# Reshaping a minibinder against a PaaI family thioesterase

The target, a PaaI family thioesterase from an unclassified Sphingomonas: MNTSPDPQLVRAALEQVSASQGFNAWLKVGIVDLHTDGVTIEVELRAELSQHHGAAHGGIVGALADTAASWAAATVAGDVRTASYTIHFLKAARGTRLRAVGTVLKAGRRQVSVEVKVHAGDGGDDWGAPVAVMLASVAPVAN

The starting 64-residue minibinder: MYEIIKEIVKEFLEENFFKSERTREIVEEALDILQNHRSFEDLTDEEKQIVLRALIIILSEISQ

A model of the two together, with the target as the first chain:
């Protein structure tokens, strides 16, 4: 029987390290789920993140999606950097929370392709249709 | 929390196999960083990112 660390302790540690880095600390990213090839992260849609007409700023939606893409890719490729992405905003991101679901589509030697769906909701079980979708190319960083 | 994270990374390396060399390398690098410092305030932003990525890999493996 493997002696694995407590997943809740590792999750808390990960969130603490993330909170110690400038932008992530400001965004306050929380982890809902993280597994090989995938991640679900959330943020509270605070007033600072909501702009015109009470919806999340598109830049915030994009930043959360980029984080999800990078974290999902890291599960299979370790040290990574986003090379490019295309994002489509489908509807206004209204709610009290944003949730981004990143899924690795293909893990190649030089590129990890990740799909991210962003939802706005209130933290329950019903998040509805995505407010945005992203397709990202995330590159492993050789050292 | 710093010492707890160091124990998490060390224990994982001693008791698990990795799906790829890249994921093993980042976790090994994270342990080296953690063993050569005493607190998060001593780490550069780059070093914190390496520790973050190692924890992402660890959590992804133990959550399966």
């Amino acid at each position: 029987m493997n002696t694995s660390p407590d997943p809740q302790l590792v999750r808390a540690a990960l969130e603490q390290v993330s909170a110690s880095q400038g932008f992530n600390a400001w965004l306050k990213v929380g982890i809902v789920d993280l597994h090989t090839d995938g991640v679900t992260i959330e943020v509270e849609l605070r007033a600072e993140l909501s702009q015109h007409h009470g919806a999340a700023h598109g830049g915030i939606v994009g930043a959360l999606a980029d984080t999800a893409a990078s974290w999902a890719a890291a599960t299979v490729a370790g040290d990574v950097r986003t090379a490019s992405y295309t994002i489509h905003f489908l509807k206004a991101a209204r709610g009290t929370r944003l949730r981004a679901v990143g899924t690795v589509l293909k893990a190649g030697r030089r590129q990890v392709s990740v799909e991210v769906k962003v939802h706005a909701g209130d933290g329950g079980d019903d998040w509805g249709a995505p407010v945005a979708v992203m397709l990202a190319s995330v590159a492993p960083v050789a050292n | 929390m710093y010492e707890i994270i160091k124990e998490i990374v060390k224990e994982f390396l001693e008791e698990n196999f990795f799906k790829s060399e890249r994921t093993r390398e980042i976790v090994e690098e994270a342990l080296d960083i953690l063993q050569n410092h005493r607190s998060f305030e001593d780490l550069t932003d780059e070093e914190k990112q390496i520790v973050l990525r190692a924890l992402i890999i660890i959590l992804s493996e133990i959550s399966q």

The site centred on a hydrophobic helix face of the target (Val10, Ala13, Leu14, Val17), joined by Leu34 and Trp71 and bordered by the Gly78–Asp79 loop. Binder helix 3 lay across it, flanked by helices 1 and 2. All structures and binding effects here were computed, not measured.

Each trial modified the best design so far, called the reference, and only improvements were carried forward.

## Trial 1: L59F/I62L

Binder Leu59 sat against target Pro7, Val10, Arg11, Leu14 and Leu34, and Ile62 against target Pro5, Pro7 and Val10. The variant was a poorer predicted binder. Both replacements kept those partners, so the contacts offered no explanation.

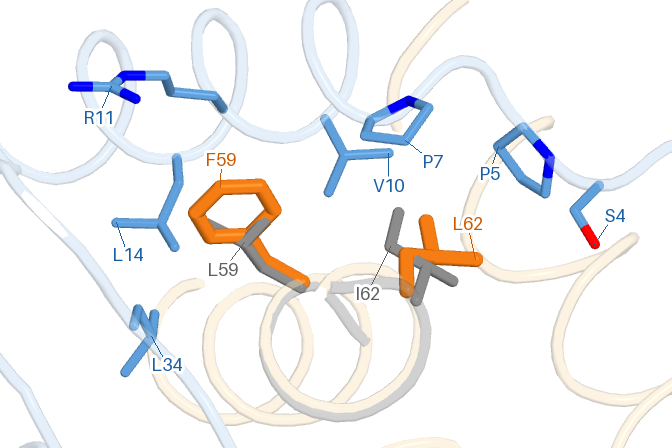
L59F/I62L near target Pro7, Val10 and Leu34, with old side chains gray, new ones orange and target residues blue. Throughout, dashed lines are the polar contacts of just the one model drawn; the discussion ignores those that don't recur across predictions.

## Trial 2: R53Y/L55I/Q64L

Binder Arg53 formed a salt bridge with target Asp79 and hydrogen-bonded to the Val80 backbone. Leu55 covered target Ala13, Leu14 and Val17, while Gln64 grazed target His35 and Thr36. These swaps gave a poorer predicted binder. Tyr53 lay along the loop without either polar bond, and binder Ile58 and Leu59 lost some packing; either change could have hurt.

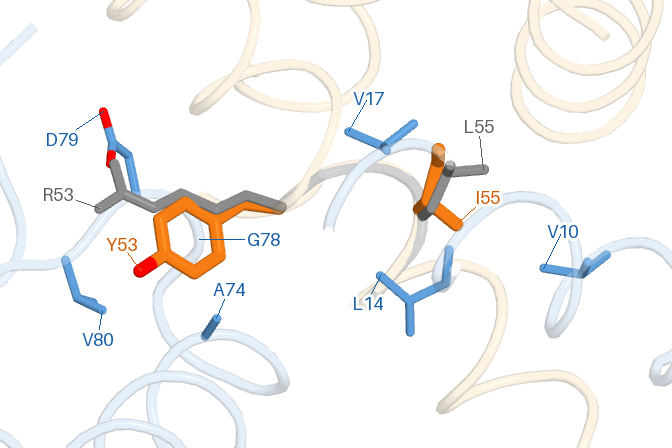
R53Y/L55I with target Leu14, Val17, Asp79 and Val80.

## Trial 3: R22W/L55F

Binder Arg22 rested on target Ala77 and Pro140, and Leu55 on the hydrophobic helix face. The result was a poorer predicted binder. Trp22 traded target Ala77 for Arg109. Phe55 kept its partners, but binder Val51 and Leu59 each lost a contact, perhaps through crowding.

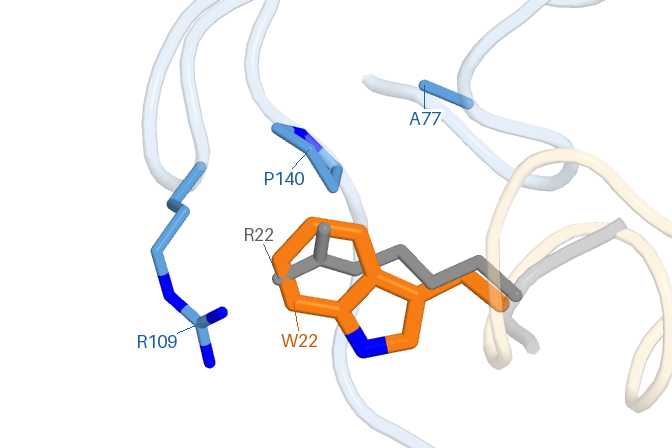
R22W with target Ala77, Arg109 and Pro140.

## Trial 4: T23V/V51R

Binder Thr23 touched target Val76, and Val51 touched target Val17. This was a far poorer predicted binder, with no reliable docked position. A long, charged arginine beside the hydrophobic face was a plausible cause, though it was not tested alone.

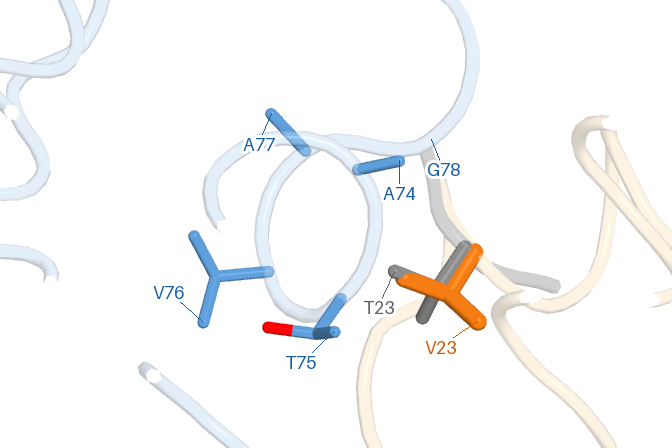
T23V laid onto the earlier design's pose, near target Thr75, Val76 and Ala77.

## Trial 5: T23Q/R53N

Binder Thr23 lay against target Val76, while Arg53 engaged target Asp79 and Val80. The pair made a better predicted binder and became the reference. Gln23 only brushed target Thr75, and Asn53 hydrogen-bonded to target Asp79. The salt bridge was apparently dispensable, and a compact polar residue may have suited this loop.

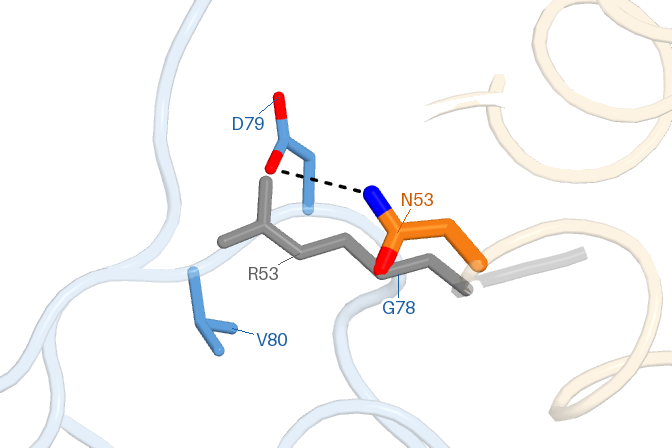
R53N beside target Gly78, Asp79 and Val80.

## Trial 6: L52I/L59S

Binder Leu52 nestled among target Leu14, Val17, Ser18 and Trp71, and Leu59 among target Pro7, Val10, Arg11 and Leu34. A poorer predicted binder resulted. Ile52 lost target Trp71 and the small, polar Ser59 hardly reached the surface, suggesting a loss of hydrophobic burial.

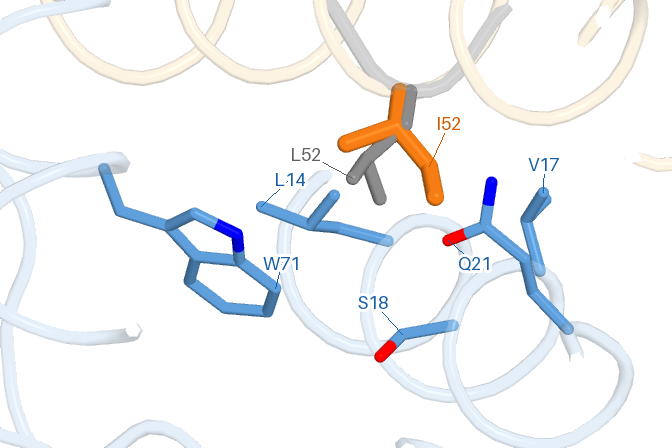
L52I among target Leu14, Val17, Ser18 and Trp71.

## Trial 7: F40L/L52N

Binder Phe40 touched target Val17, and Leu52 occupied the patch by target Trp71. The variant was a comparable predicted binder, so the reference stayed. Asn52 retained only target Leu14, while Leu40 spread over target Gln16, Val17 and Ser20. A gain may have offset a loss.

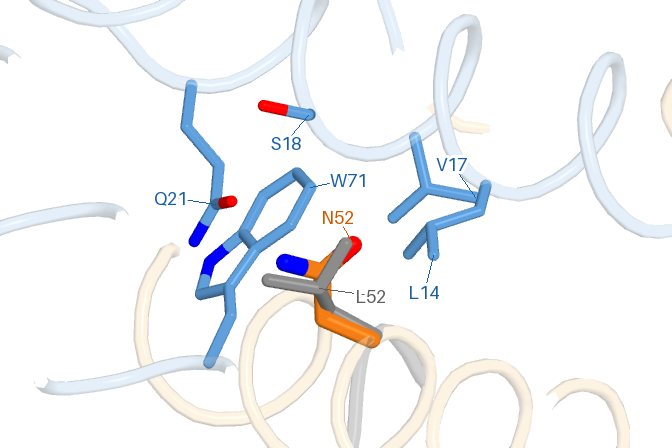
L52N facing target Leu14, Val17 and Trp71.

## Trial 8: I5W/R22H/I58W

Binder Ile5 and Ile58 met target Ala13 and Val10, respectively; Arg22 now hydrogen-bonded to the target Val141 backbone and touched Asn143. The swaps produced a far poorer predicted binder that could not be placed with confidence. Two tryptophans may have been too bulky against the target helix.

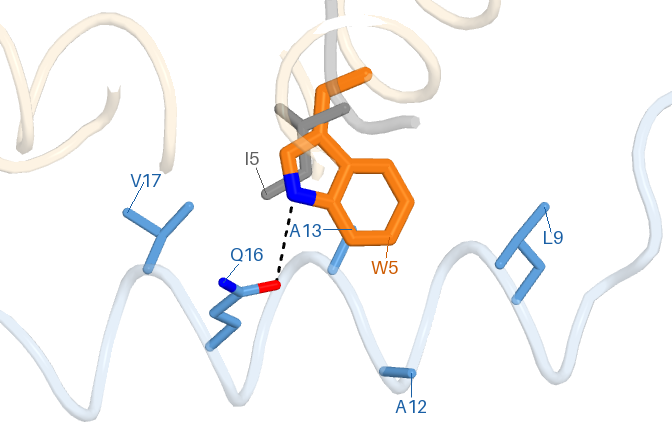
I5W near target Leu9, Ala13 and Gln16.

## Trial 9: I26T/D45E

Binder Ile26 leaned on target Gly78, and Asp45 skimmed target Gln21. This was a better predicted binder, and both swaps were kept. Thr26 held its contact and added a hydrogen bond to the target Asp79 backbone, while binder Gln23 gained one to the target Thr75 backbone. Glu45 remained peripheral. Satisfying exposed backbone groups plausibly helped.

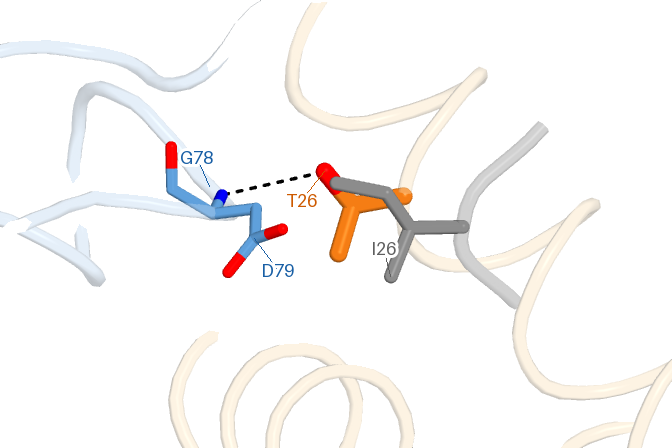
I26T beside target Gly78 and Asp79.

## Trial 10: I4E/S60A

Binder Ile4 contacted target Leu9, and Ser60 sat against target His35 and Thr75. The variant, a better predicted binder, became the reference. Both positions kept their partners, leaving the reason unclear. Alanine might have stabilised helix 3 or avoided burying a hydroxyl.

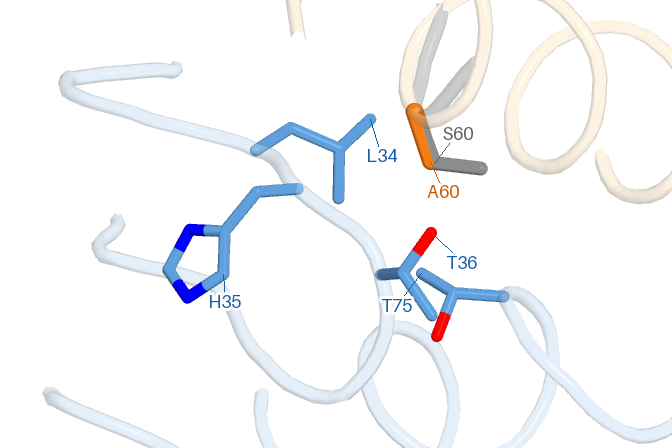
S60A near target His35 and Thr75.

## Trial 11: R38S/L52F

Binder Arg38 had no lasting target contact, whereas Leu52 met target Leu14, Val17, Ser18 and Trp71. Together the swaps gave a poorer predicted binder. Ser38 stayed clear and Phe52 kept the same neighbours. The ring may have fitted less well, but the contacts did not show why.

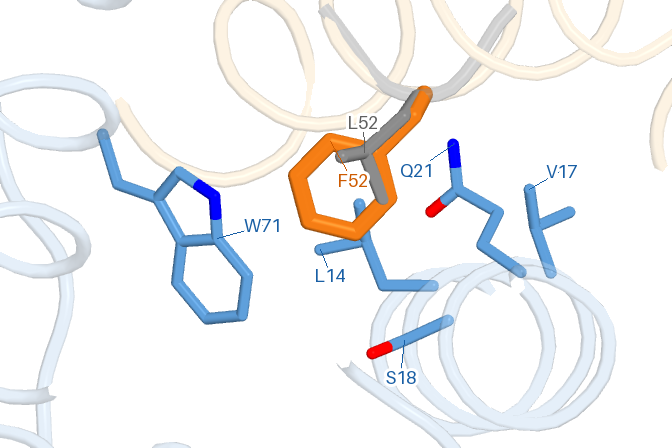
L52F among target Leu14, Val17 and Trp71.

## Trial 12: S63K/Q64D

Binder Ser63 lightly touched target Pro7 and Leu34, and Gln64 had no regular partner. The outcome was a poorer predicted binder. Asp64 hydrogen-bonded to target Thr36 and Lys63 formed a salt bridge with target Asp33. However, the lysine also approached target Arg11, and repulsion may have outweighed those gains.

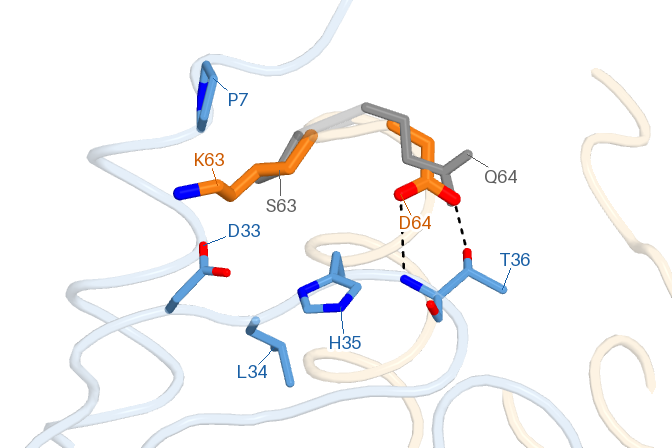
S63K/Q64D with target Asp33, Leu34 and Thr36.

## Trial 13: I5K/L55V

Binder Ile5 covered target Leu9 and Ala13, and Leu55 covered target Ala13 and Leu14. This far poorer predicted binder had no dependable binding mode. Adding a charge and shortening a side chain probably disrupted the packing around target Ala13.

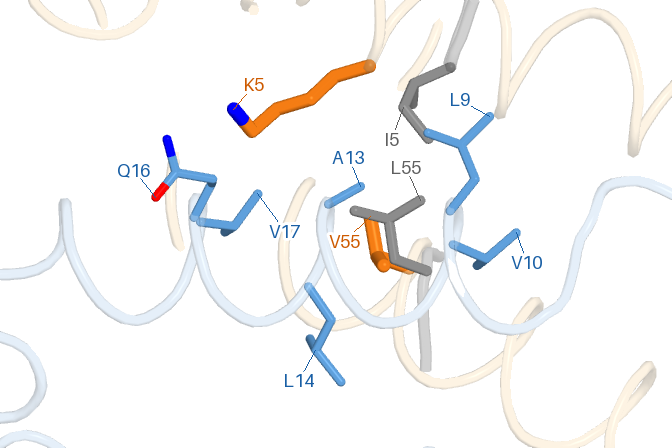
I5K/L55V around target Leu9, Ala13 and Leu14.

## Trial 14: E45H/I57M

Binder Glu45 grazed target Ser20, Gln21 and Gly22, and Ile57 rested on target Gly78. The pair yielded a far poorer predicted binder. His45 remained marginal and Met57 kept its partner, while binder Gln23 lost its backbone hydrogen bond and Arg22 gained others. These shifts did not explain so large a drop.

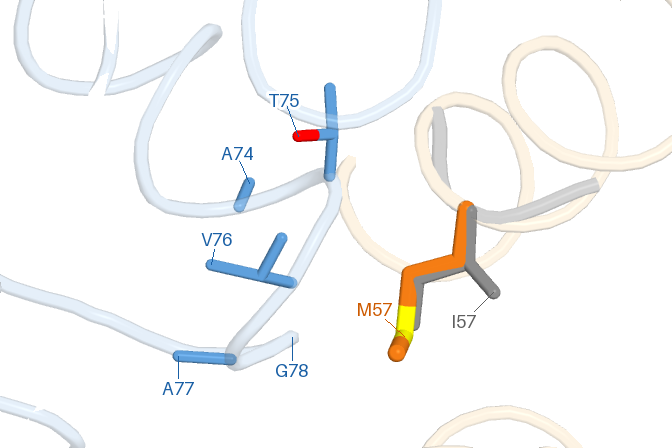
I57M near target Thr75 and Gly78.

## Trial 15: E25R/F40Y

Binder Glu25 just reached target Asn143, and Phe40 lay on target Gln16 and Val17. The variant was a poorer predicted binder. Its contacts were unchanged, so any cost of the charge reversal or added hydroxyl remained conjecture.

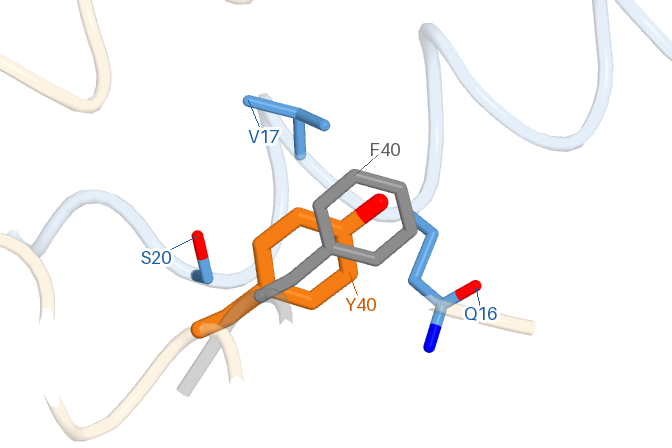
F40Y beside target Gln16, Val17 and Ser20.

## Trial 16: E29R/F40L/S63N

Binder Glu29 had no persistent target contact, Phe40 met target Gln16 and Val17, and Ser63 brushed target Pro7 and Leu34. A better predicted binder emerged, and all three swaps were kept. Leu40 again reached target Ser20, Asn63 hydrogen-bonded to the target Leu34 backbone, and Arg29 remained unengaged. Either new contact could have contributed.

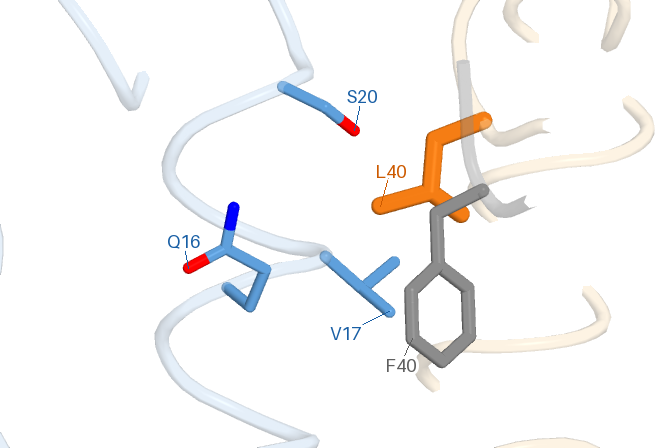
F40L beside target Gln16, Val17 and Ser20.

## Trial 17: L52I/L59V

Binder Leu52 filled the patch by target Trp71, while Leu59 spanned target Pro7, Val10, Arg11, Leu14 and Leu34. This was a far poorer predicted binder. Ile52 kept its partners and added target Gln21, but Val59 reached only target Val10 and Leu34. Shorter reach probably mattered, and two β-branched residues may also have weakened helix 3.

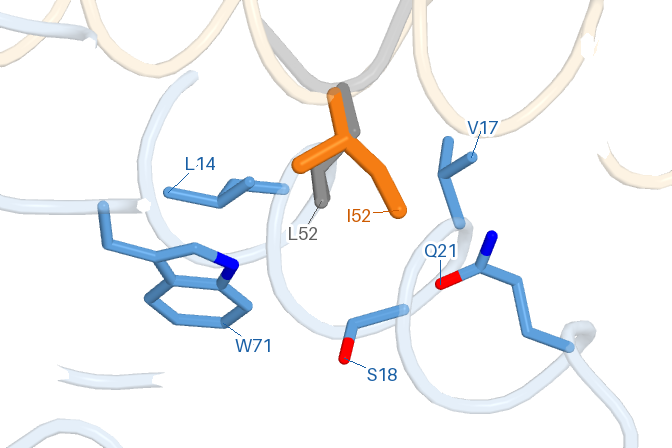
L52I with target Val17, Gln21 and Trp71.

## The final design

The best design came from trial 16 and was a far better predicted binder than the start. It carried I4E/T23Q/I26T/E29R/F40L/D45E/R53N/S60A/S63N, and its interface was modelled with confidence.

Its sequence: MYEEIKEIVKEFLEENFFKSERQRETVERALDILQNHRSLEDLTEEEKQIVLNALIIILAEINQ

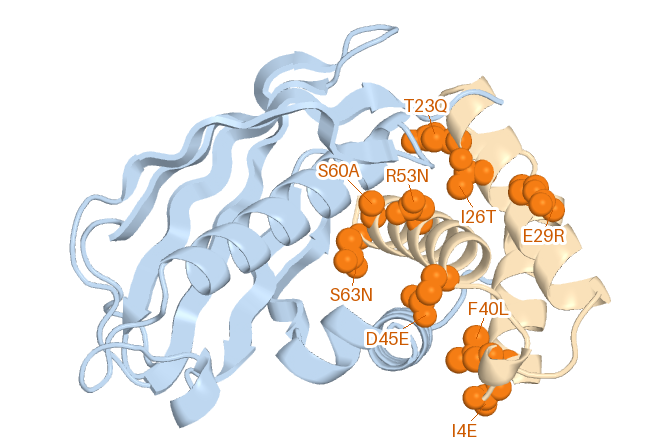
The final complex, with the target pale blue, the binder pale orange and side chains changed from the start as orange spheres.

## What this target wants

The predictions favored an aliphatic core on binder helix 3: Val51, Leu52, Leu55, Ile56, Ile58, Leu59 and Ile62, supported by Ile5 and Ile8. Every variant replacing Leu55 or Leu59 fared worse. None replacing Leu52 improved, although asparagine was tolerated alongside F40L. Ile56 was never varied.

At the rim, they favored neutral hydrogen-bonding side chains: binder Gln23, Thr26 and Asn53 by target Thr75–Asp79, and binder Asn63 by the target Leu34 backbone. Leucine at binder position 40 and alanine at 60 also accompanied gains.

They disfavored variants that put aromatic bulk or charge into the core, shortened binder residue 59, or brought lysine near target Arg11. Because swaps always came in groups, each single-position preference remains an inference.